# Design review: a five-stranded minibinder against nitrogen regulatory protein P-II

## The target and its site

The target is a bacterial nitrogen regulatory protein P-II, or possibly one domain of it. P-II proteins are widespread signaling proteins that help bacteria match their metabolism to the nitrogen supply.

Target sequence: MRFSLILTICPTDNQQKIVDAAKAEGVTGATLLSATGTGVKEAKTFFGLSLDRPQEAIIMVAERHCVPSVMKAIYDAGDMVQPGNGICFALPLDAVMGLESQLSVLKKKVEKYI

The binder is a 67-residue minibinder built mostly of β-strands.

Starting design: EYYVQVSKDYVDFKMEVSKEDENTLRIRIKGKKKKSGKEHALDINISISKKGNDSTIKVEFSASILN

Co-folded model of the target and the binder:
């Protein structure tokens, strides 16, 4: 199995909705970190971020075949079509350790749909 | 598609990952703003600070317009 890091930066008010939506699509846990930003003064929003509001960083790991559905769920739950509601992106991971519980659940789901 | 999800104002995304120092990972996302055609960049620094036995993870981002 291959895994990706899914990083989401969003307004603090949206974090719980986003985490709940991601967990429904196969993510078993999320790490929340405060995020601070700086930037150009000319833009009210930048890459979907409002630089004048408190932001949270949400770190998740998901199996690659789940990543599209997880990211869509995050996008929809966070209403990220609207500027200022956040950004979500995924990075492939070369190796992952310590996800034995999530890995077991994902293997069962794949085998069940043969 | 599943690479970057953000408002529809940007296209042509590129992502760069680099190690800024031993404790800091830098992720740069570049995208072209549809209306202006200018390339924008978001830098995300994820760093680990150690204080005795405690470790703190910090996420900082900065926004810039290229060219």
């Amino acid at each position: 199995m291959r895994f990706s890091l899914i990083l989401t930066i969003c307004p603090t008010d949206n974090q719980q909705k986003i985490v709940d939506a991601a967990k429904a699509e196969g993510v078993t846990g999320a790490t929340l970190l405060s995020a601070t930003g700086t930037g150009v003064k000319e833009a009210k929003t930048f890459f979907g971020l409002s630089l004048d509001r408190p932001q949270e960083a949400i770190i998740m790991v998901a199996e690659r075949h789940c990543v599209p559905s997880v990211m869509k769920a995050i996008y929809d739950a966070g209403d990220m079509v609207q500027p200022g509601n956040g950004i979500c992106f995924a990075l492939p991971l070369d190796a992952v350790m310590g996800l034995e519980s999530q890995l077991s659940v994902l293997k069962k789901k794949v085998e069940k749909y043969i | 598609e599943y690479y970057v999800q953000v408002s529809k104002d940007y296209v042509d995304f590129k992502m760069e990952v680099s190690k800024e120092d031993e404790n800091t990972l830098r992720i740069r996302i570049k995208g072209k703003k549809k209306k202006s055609g200018k390339e924008h960049a978001l830098d995300i620094n994820i760093s680990i600070s150690k204080k005795g036995n405690d470790s703190t993870i910090k996420v900082e981002f900065s926004a810039s317009i290229l060219n």

The site is broad and largely greasy. Its center is a sheet surface made by target residues L7, I9, I87, F89 and L91, with F46, F47 and L49 on a neighboring loop. One flank is a helix carrying V67, M71 and Y75; the other is a helix carrying Q102, L106 and K109. The target also offers exposed strand backbone at C88 and A90, and again at T36 and T38.

The starting design used both kinds of surface. Binder strand 1 paired through its backbone with target C88 and A90, and strand 5 paired with target T36 and T38. Between them, binder residues I29, L42, I44 and F61 covered the hydrophobic center. Binder Y10 added a side-chain hydrogen bond to the backbone of target F47.

Every structure and every binding effect described here was computed, not measured; the effects are plausible, but they remain predictions.

## Q5→M/I44→V

The first candidate carried Q5→M on strand 1 and I44→V on strand 4, and the pair was predicted to strengthen binding by a large margin. Binder Q5 had sat against target M71, Y75 and C88. M5 kept the backbone pairing with C88 and reached M71, K72 and Y75. V44 still met target I9 and F89 but no longer L7. A likely reason is that a flexible hydrophobic side chain suits M71 and Y75 better than a polar amide does. The two mutations were not separated, so neither can claim the gain. Both were carried into the baseline.

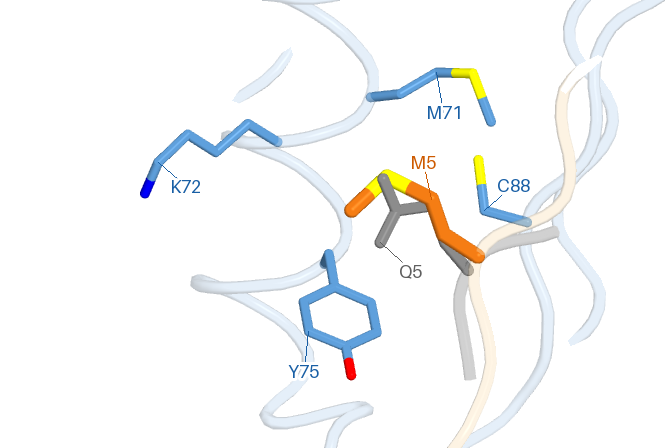
Close-up of Q5→M, with the old side chain in gray, the new one in orange and target residues M71, K72, Y75 and C88 in blue. Throughout, dashed lines are the polar contacts of just the one model drawn; the text follows the consensus of the predictions, so the two can differ.

## Y10→V/F61→L

This candidate combined Y10→V in a loop with F61→L on strand 5. Together they were predicted to be strongly deleterious, and the baseline did not change. F61 had filled a pocket lined by target I9, A35, T36, G37, L49, L51 and Q55. L61 kept both backbone hydrogen bonds, to T36 and T38, but its side chain touched only I9, A35 and L51. V10 still lay against target F47, without the side-chain hydrogen bond that Y10 had made to the F47 backbone. The losses fit a simple reading: both replacements were smaller and left part of the surface uncovered.

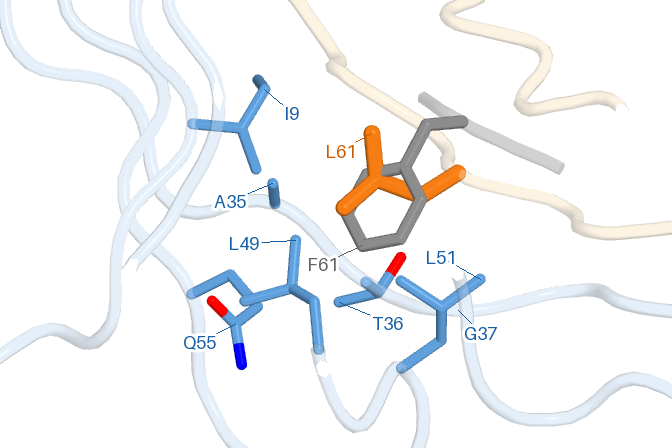
Close-up of F61→L beside target residues I9, A35, T36, G37, L49, L51 and Q55.

## K19→V/L42→D

Here K19→V on strand 2 was joined by L42→D on strand 4. Computed binding went down steeply, and neither mutation was kept. In the baseline, L42 sat among target F47, L49 and I87, while K19 lay near target L99 at the edge. The model gave no reliable placement for the altered binder, so its new contacts cannot be read. The probable problem is the negative charge of aspartate in a hydrophobic pocket, though K19→V was present too and its share is unknown.

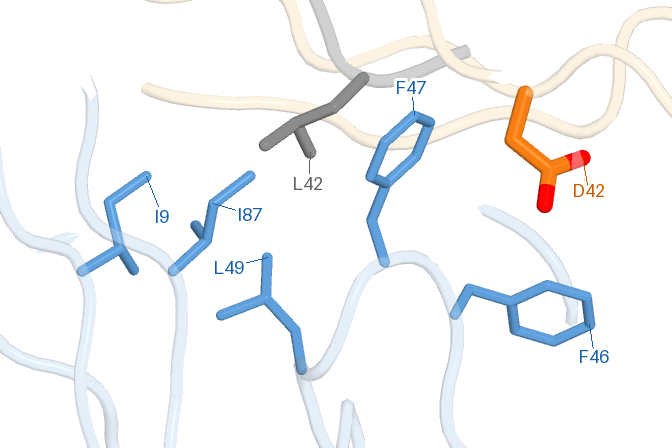
Close-up of L42→D, laid onto the earlier design's pose, near target residues F46, F47, L49, I87 and I9.

## S7→L/A63→K

The next candidate paired S7→L in a loop with A63→K on strand 5, and it was predicted to be severely damaging. The baseline stood. S7 had shared a backbone hydrogen bond with target M80 and rested against P83. A63 had paired with the backbone of target T38 and touched F46. Again the complex could not be placed with confidence, so there are no new contacts to compare. Both side chains were much larger than the ones they replaced, which may have been hard to fit at two close-packed points, but the candidate does not show which mattered more.

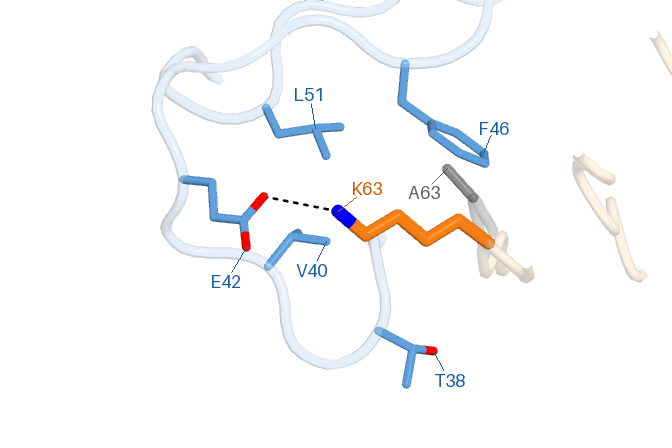
Close-up of A63→K near target residues T38, V40, E42, F46 and L51.

## K14→D/A63→P

Position 63 was changed again, this time as A63→P, alongside K14→D on strand 2. The combination was computed to be favorable, a plain gain, and both mutations entered the baseline. P63 still touched target F46 but gave up the backbone hydrogen bond with T38, as might be expected from proline's reduced capacity for backbone hydrogen bonding. Residue 14 had no lasting contact with the target before or after. Elsewhere, binder K8 gained a backbone pairing with target V81, and I29 reached I87, while Y2 drew away from L91 and P92. These shifts point in both directions and do not clearly explain the improvement.

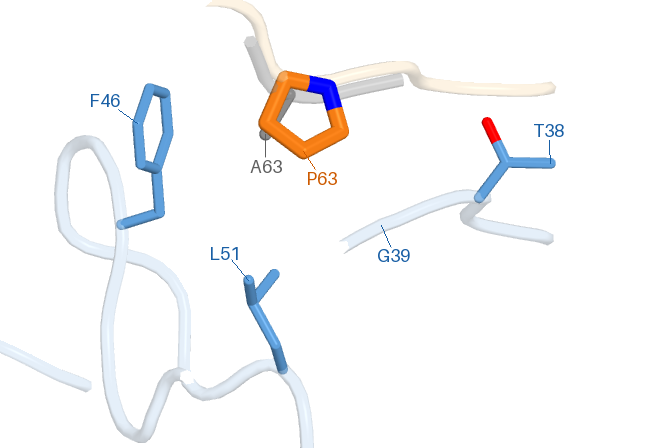
Close-up of A63→P near target residues T38, G39, F46 and L51.

## E1→Q/K30→I

E1→Q at the start of the chain came with K30→I on strand 3. Computed binding went up, again by a plain margin, and both mutations were carried forward. Both positions lie at the rim. E1 had made only passing contact with target L91 and P92, and Q1 added an equally light touch on R64. K30 had brushed target F47, and I30 did the same. Isoleucine is a more natural neighbor for a phenylalanine than charged lysine is, which may have helped, but contacts this slight cannot account for the result with any certainty.

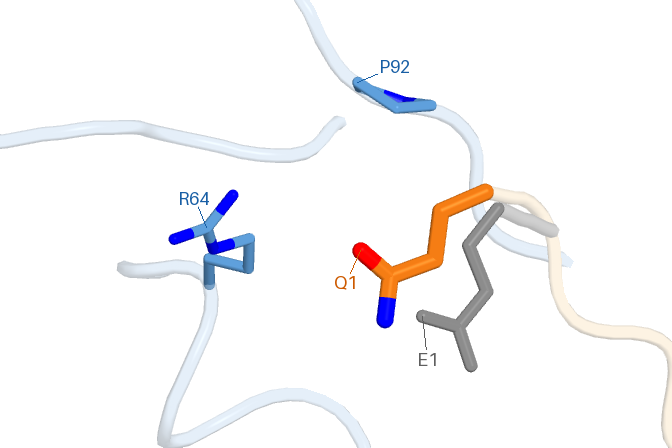
Close-up of E1→Q near target residues R64 and P92.

## M5→L/V6→T

This candidate changed two neighbors, M5→L and V6→T, and was predicted to weaken binding greatly. The baseline was retained. L5 reproduced the recorded contacts of M5: target M71 and Y75, plus the backbone pairing with C88. The visible change was at position 6. V6 had lain against both F47 and I87 of the target; T6 kept I87 but exchanged its packing on F47 for side-chain hydrogen bonds to the backbone of F47 and G86. Those added bonds did not rescue the candidate. One inference is that a polar hydroxyl is a poor substitute for hydrophobic cover here, although M5→L may have contributed.

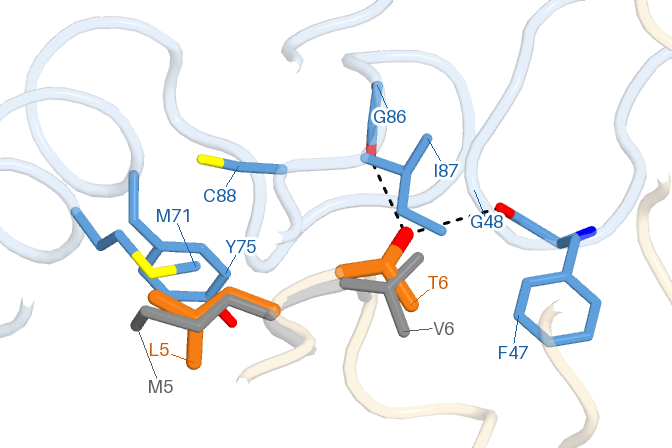
Close-up of V6→T and M5→L near target residues F47, G48, M71, Y75, G86, I87 and C88.

## Y3→F/V44→L

Y3→F on strand 1 was tested with V44→L on strand 4. The pair was predicted to be deleterious, by a plain margin, and was not adopted. F3 kept the backbone pairing with target A90 and its contact with V67 and M71, but its side chain no longer packed against A90. L44 met the same target residues as V44, I9 and F89. Binder F61, however, lost its contact with I9. The bulkier leucine may have crowded that shared spot, but the effect of Y3→F cannot be separated from it.

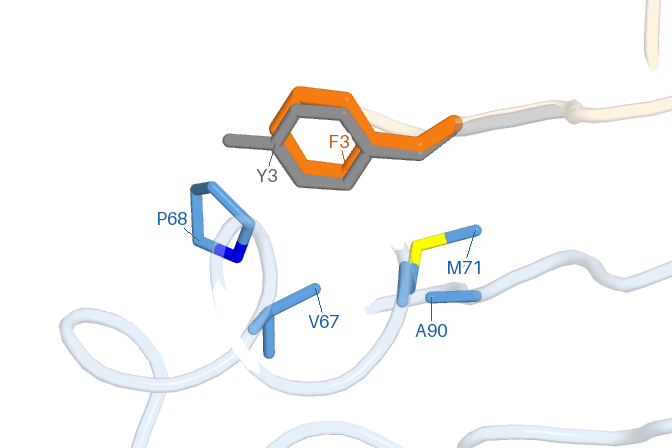
Close-up of Y3→F near target residues V67, P68, M71 and A90.

## K8→L/E60→Y

With K8→L in a loop and E60→Y on strand 5, computed binding went down, and the baseline carried on unchanged. L8 held the same backbone pairing and packing with target V81 as K8. Y60 made firmer contact with target T36 than E60 had. The cost appeared elsewhere: binder V17 left target L91, L25 left L99, and E22 lost its backbone hydrogen bond to Q102. A larger aromatic at position 60 may have shifted the binder slightly, but that is only a guess from the pattern of losses.

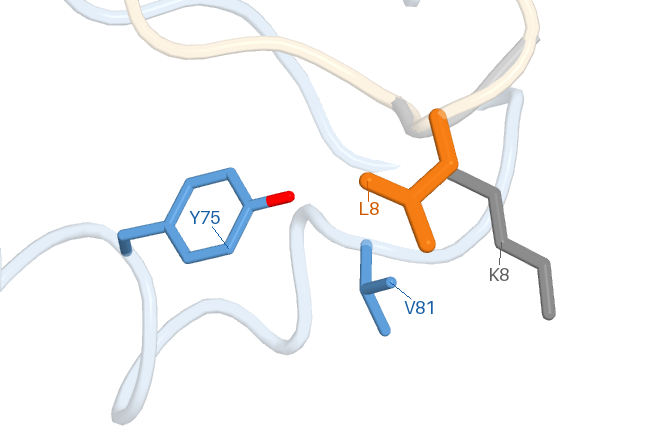
Close-up of K8→L near target residues Y75 and V81.

## H40→W/S55→Q

H40→W on strand 4 and S55→Q on strand 5 made up this candidate, which was computed to be strongly unfavorable and was set aside. W40 touched the same target residues as H40, F46 and F47, so the extra aromatic surface brought no new partner. S55 had made a backbone hydrogen bond to target K109, which Q55 lost, keeping only a glancing contact. Binder S62 also lost its hydrogen bond to target T38. The missing hydrogen bonds are a reasonable explanation, without proving which mutation was responsible.

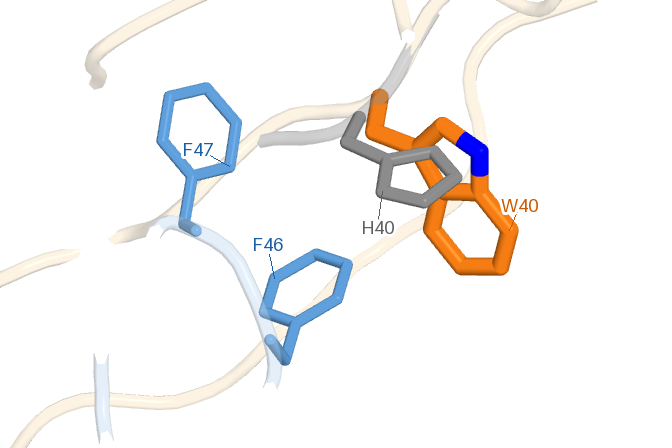
Close-up of H40→W near target residues F46 and F47.

## V17→I/I65→F

Two hydrophobic residues were enlarged: V17→I on strand 2 and I65→F on strand 5. The change was predicted to be unfavorable, to a plain degree, and the baseline kept both original residues. V17 had touched target L91 and V96, and I17 kept only L91. F65 stayed against F46, exactly as I65 had. The added bulk gained no recorded contact in either place, which suggests that these spots were already adequately filled.

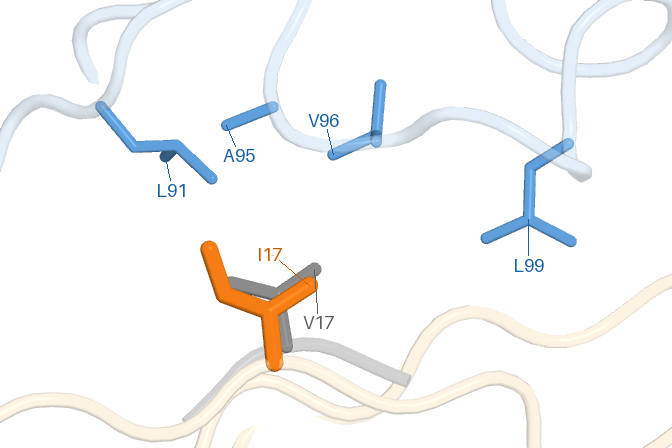
Close-up of V17→I near target residues L91, A95, V96 and L99.

## S7→G/S55→P

Both serines, S7 and S55, were replaced: S7→G in the loop and S55→P on strand 5. The outcome was predicted to be heavily damaging, and neither mutation was kept. G7 preserved the backbone pairing with target M80 but, having no side chain, lost contact with Q82 and P83. P55 lost the backbone hydrogen bond to target K109 and found no replacement. Further backbone hydrogen bonds disappeared from binder V6 to target Y75, K8 to V81 and E22 to Q102. The broad loss of hydrogen bonding is the likeliest reason for so large a drop.

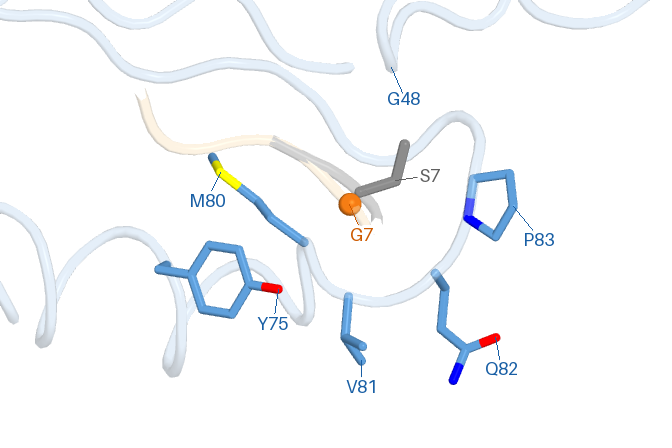
Close-up of S7→G near target residues G48, Y75, M80, V81, Q82 and P83.

## K19→R/L25→V

K19→R on strand 2 and L25→V on strand 3 were predicted to be neutral as a pair, and the baseline was left as it was. R19 exchanged contact with target L99 for a hydrogen bond to Q102. V25 moved from target L99 to V96. Binder V17 lost L91 and I46 lost L7. Small gains and losses probably offset each other.

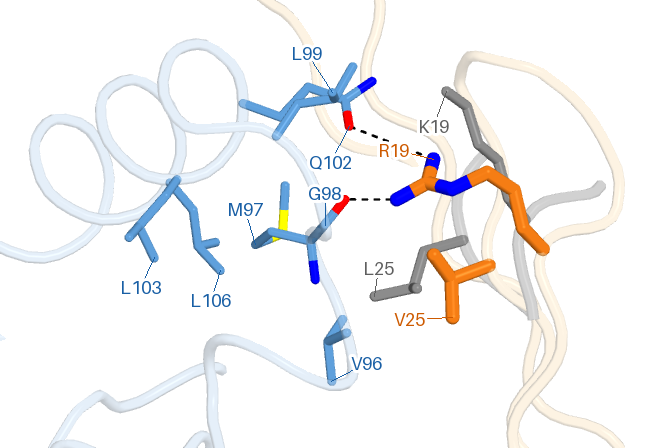
Close-up of K19→R and L25→V near target residues V96, M97, G98, L99, Q102, L103 and L106.

## K8→L/I27→V

K8→L returned, now with I27→V on strand 3. This candidate was also predicted to weaken binding, by a plain margin, and was not adopted. L8 matched K8 against target V81, and V27 stayed on F89 as I27 had. Binder Y2 even gained contact with L91 and P92. The contact list therefore gives little explanation; valine's smaller size may have left F89 less well covered.

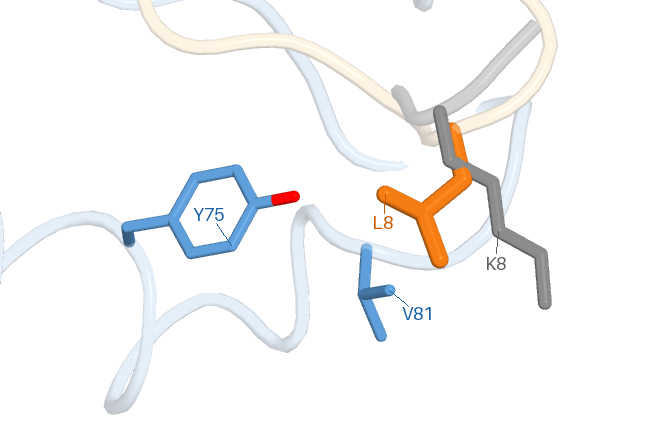
Close-up of K8→L, from the candidate shared with I27→V, near target residues Y75 and V81.

## D54→E/S64→I

D54→E and S64→I, both on strand 5, were predicted to be tolerated, with computed binding essentially level. The baseline remained in place. Residue 54 had no lasting target contact in either form, and residue 64 only grazed F46 in both. Binder P63 picked up contact with target L51, with no evident benefit. The likely reason is simply that both positions sit at the margin of the interface.

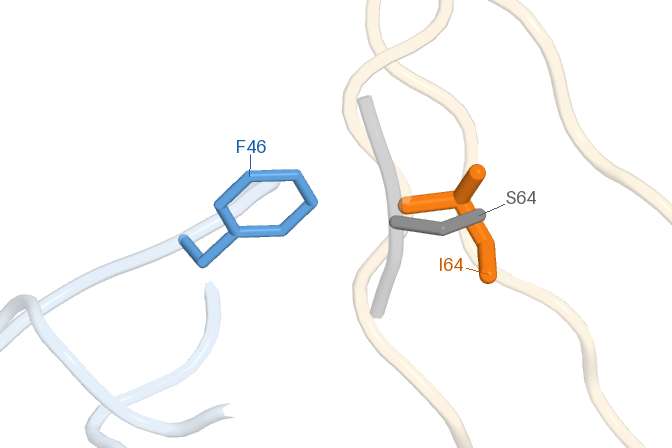
Close-up of S64→I near target residue F46.

## E22→W/I46→T

In this candidate, E22→W in a loop accompanied I46→T on strand 4. Computed binding fell sharply, and the baseline was unaffected. I46 had bridged target L7 and L106; T46 held neither. W22 lost the backbone hydrogen bond to target Q102, and nearby contacts from binder L25, I48 and S55 went as well. The smaller, more polar threonine is a poor match for two leucines, which fits the result, though E22→W could also have done harm.

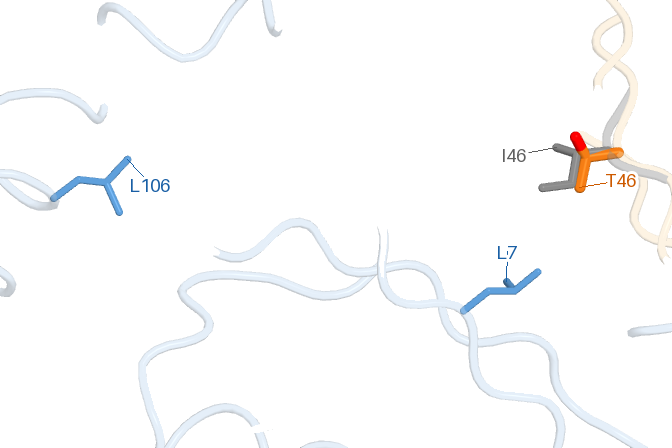
Close-up of I46→T near target residues L7 and L106.

## F13→Y/I27→V

I27→V was tried again, this time with F13→Y in a loop. The pair was predicted to be disadvantageous, again to a plain degree, and was dropped. F13 had lain against target F47, and Y13 made no lasting contact. V27 still touched F89. The hydroxyl added by tyrosine may be unwelcome beside F47, but backbone hydrogen bonds from binder S7 to M80 and E22 to Q102 were lost too, so the cause is not isolated.

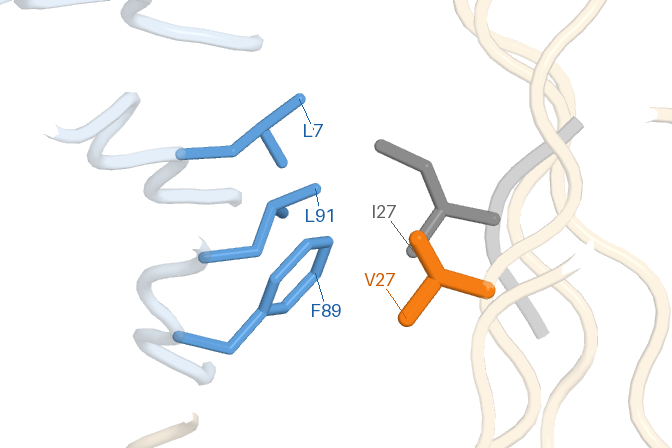
Close-up of I27→V near target residues L7, F89 and L91.

## Y10→F/E60→S

Y10→F in the loop was combined with E60→S on strand 5, and the result was computed to be unfavorable by a plain margin. The baseline was kept. F10 still packed against target F47 but, lacking the hydroxyl, lost the side-chain hydrogen bond to the F47 backbone. S60 made somewhat firmer contact with T36 than E60 had. The lost hydrogen bond is the clearest candidate for the cause, with the contribution of E60→S unresolved.

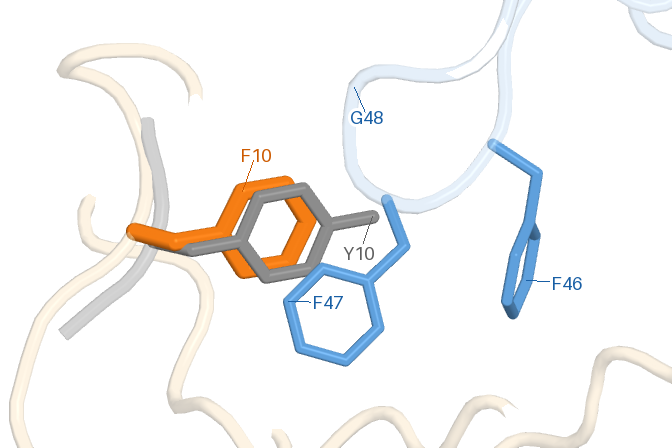
Close-up of Y10→F near target residues F46, F47 and G48.

## The best design

The best design was the baseline carrying Q5→M/I44→V, K14→D/A63→P and E1→Q/K30→I. It was predicted to bind far more strongly than the starting design, and its modeled interface was confident.

Final design: QYYVMVSKDYVDFDMEVSKEDENTLRIRIIGKKKKSGKEHALDVNISISKKGNDSTIKVEFSPSILN

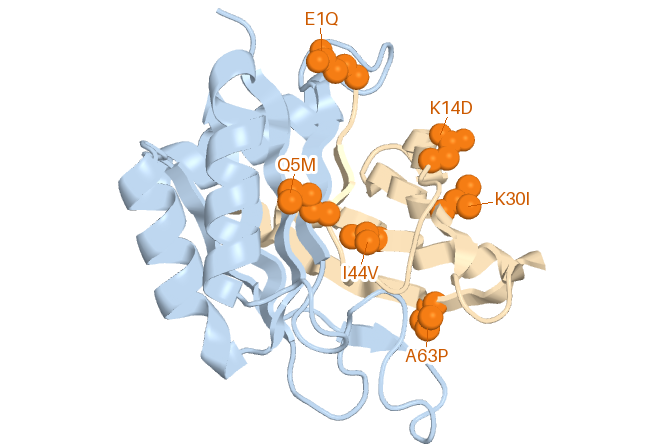
The whole final complex, with the target in pale blue, the binder in pale orange and the side chains that differ from the start as orange spheres.

## What this target wants from a binder

The predictions favor a binder that covers the greasy center while keeping its backbone paired at both edges. Around target F47, I87 and F89, they favor hydrophobic side chains: V6, L42 and I27, with V44 preferred over isoleucine or leucine in the combinations tried. I46 appears to suit target L7 and L106. F61 fills its pocket more fully than leucine did. At position 5, methionine beside M71 and Y75 accompanied the largest gain, and leucine gave no sign of improving on it.

Some positions need more than grease. Y10 seems to want both its ring and its hydroxyl, since valine and phenylalanine each lost the hydrogen bond to F47 and each came with weaker predicted binding. S7 and S55 are best left as small serines: two different replacements at each appeared only in losing candidates. At position 63, compact proline came with a gain and lysine with a large loss.

The predictions advise against charge in the pocket held by L42, polar replacements at V6 or I46, and added bulk at V17 or I65. K8→L fared poorly with two different partners, although its contacts do not say why. The margins are more forgiving: K19→R, L25→V, D54→E and S64→I were tolerated in their pairs. Because every candidate carried two mutations, these are leanings rather than settled rules, and testing the changes singly would sharpen them most.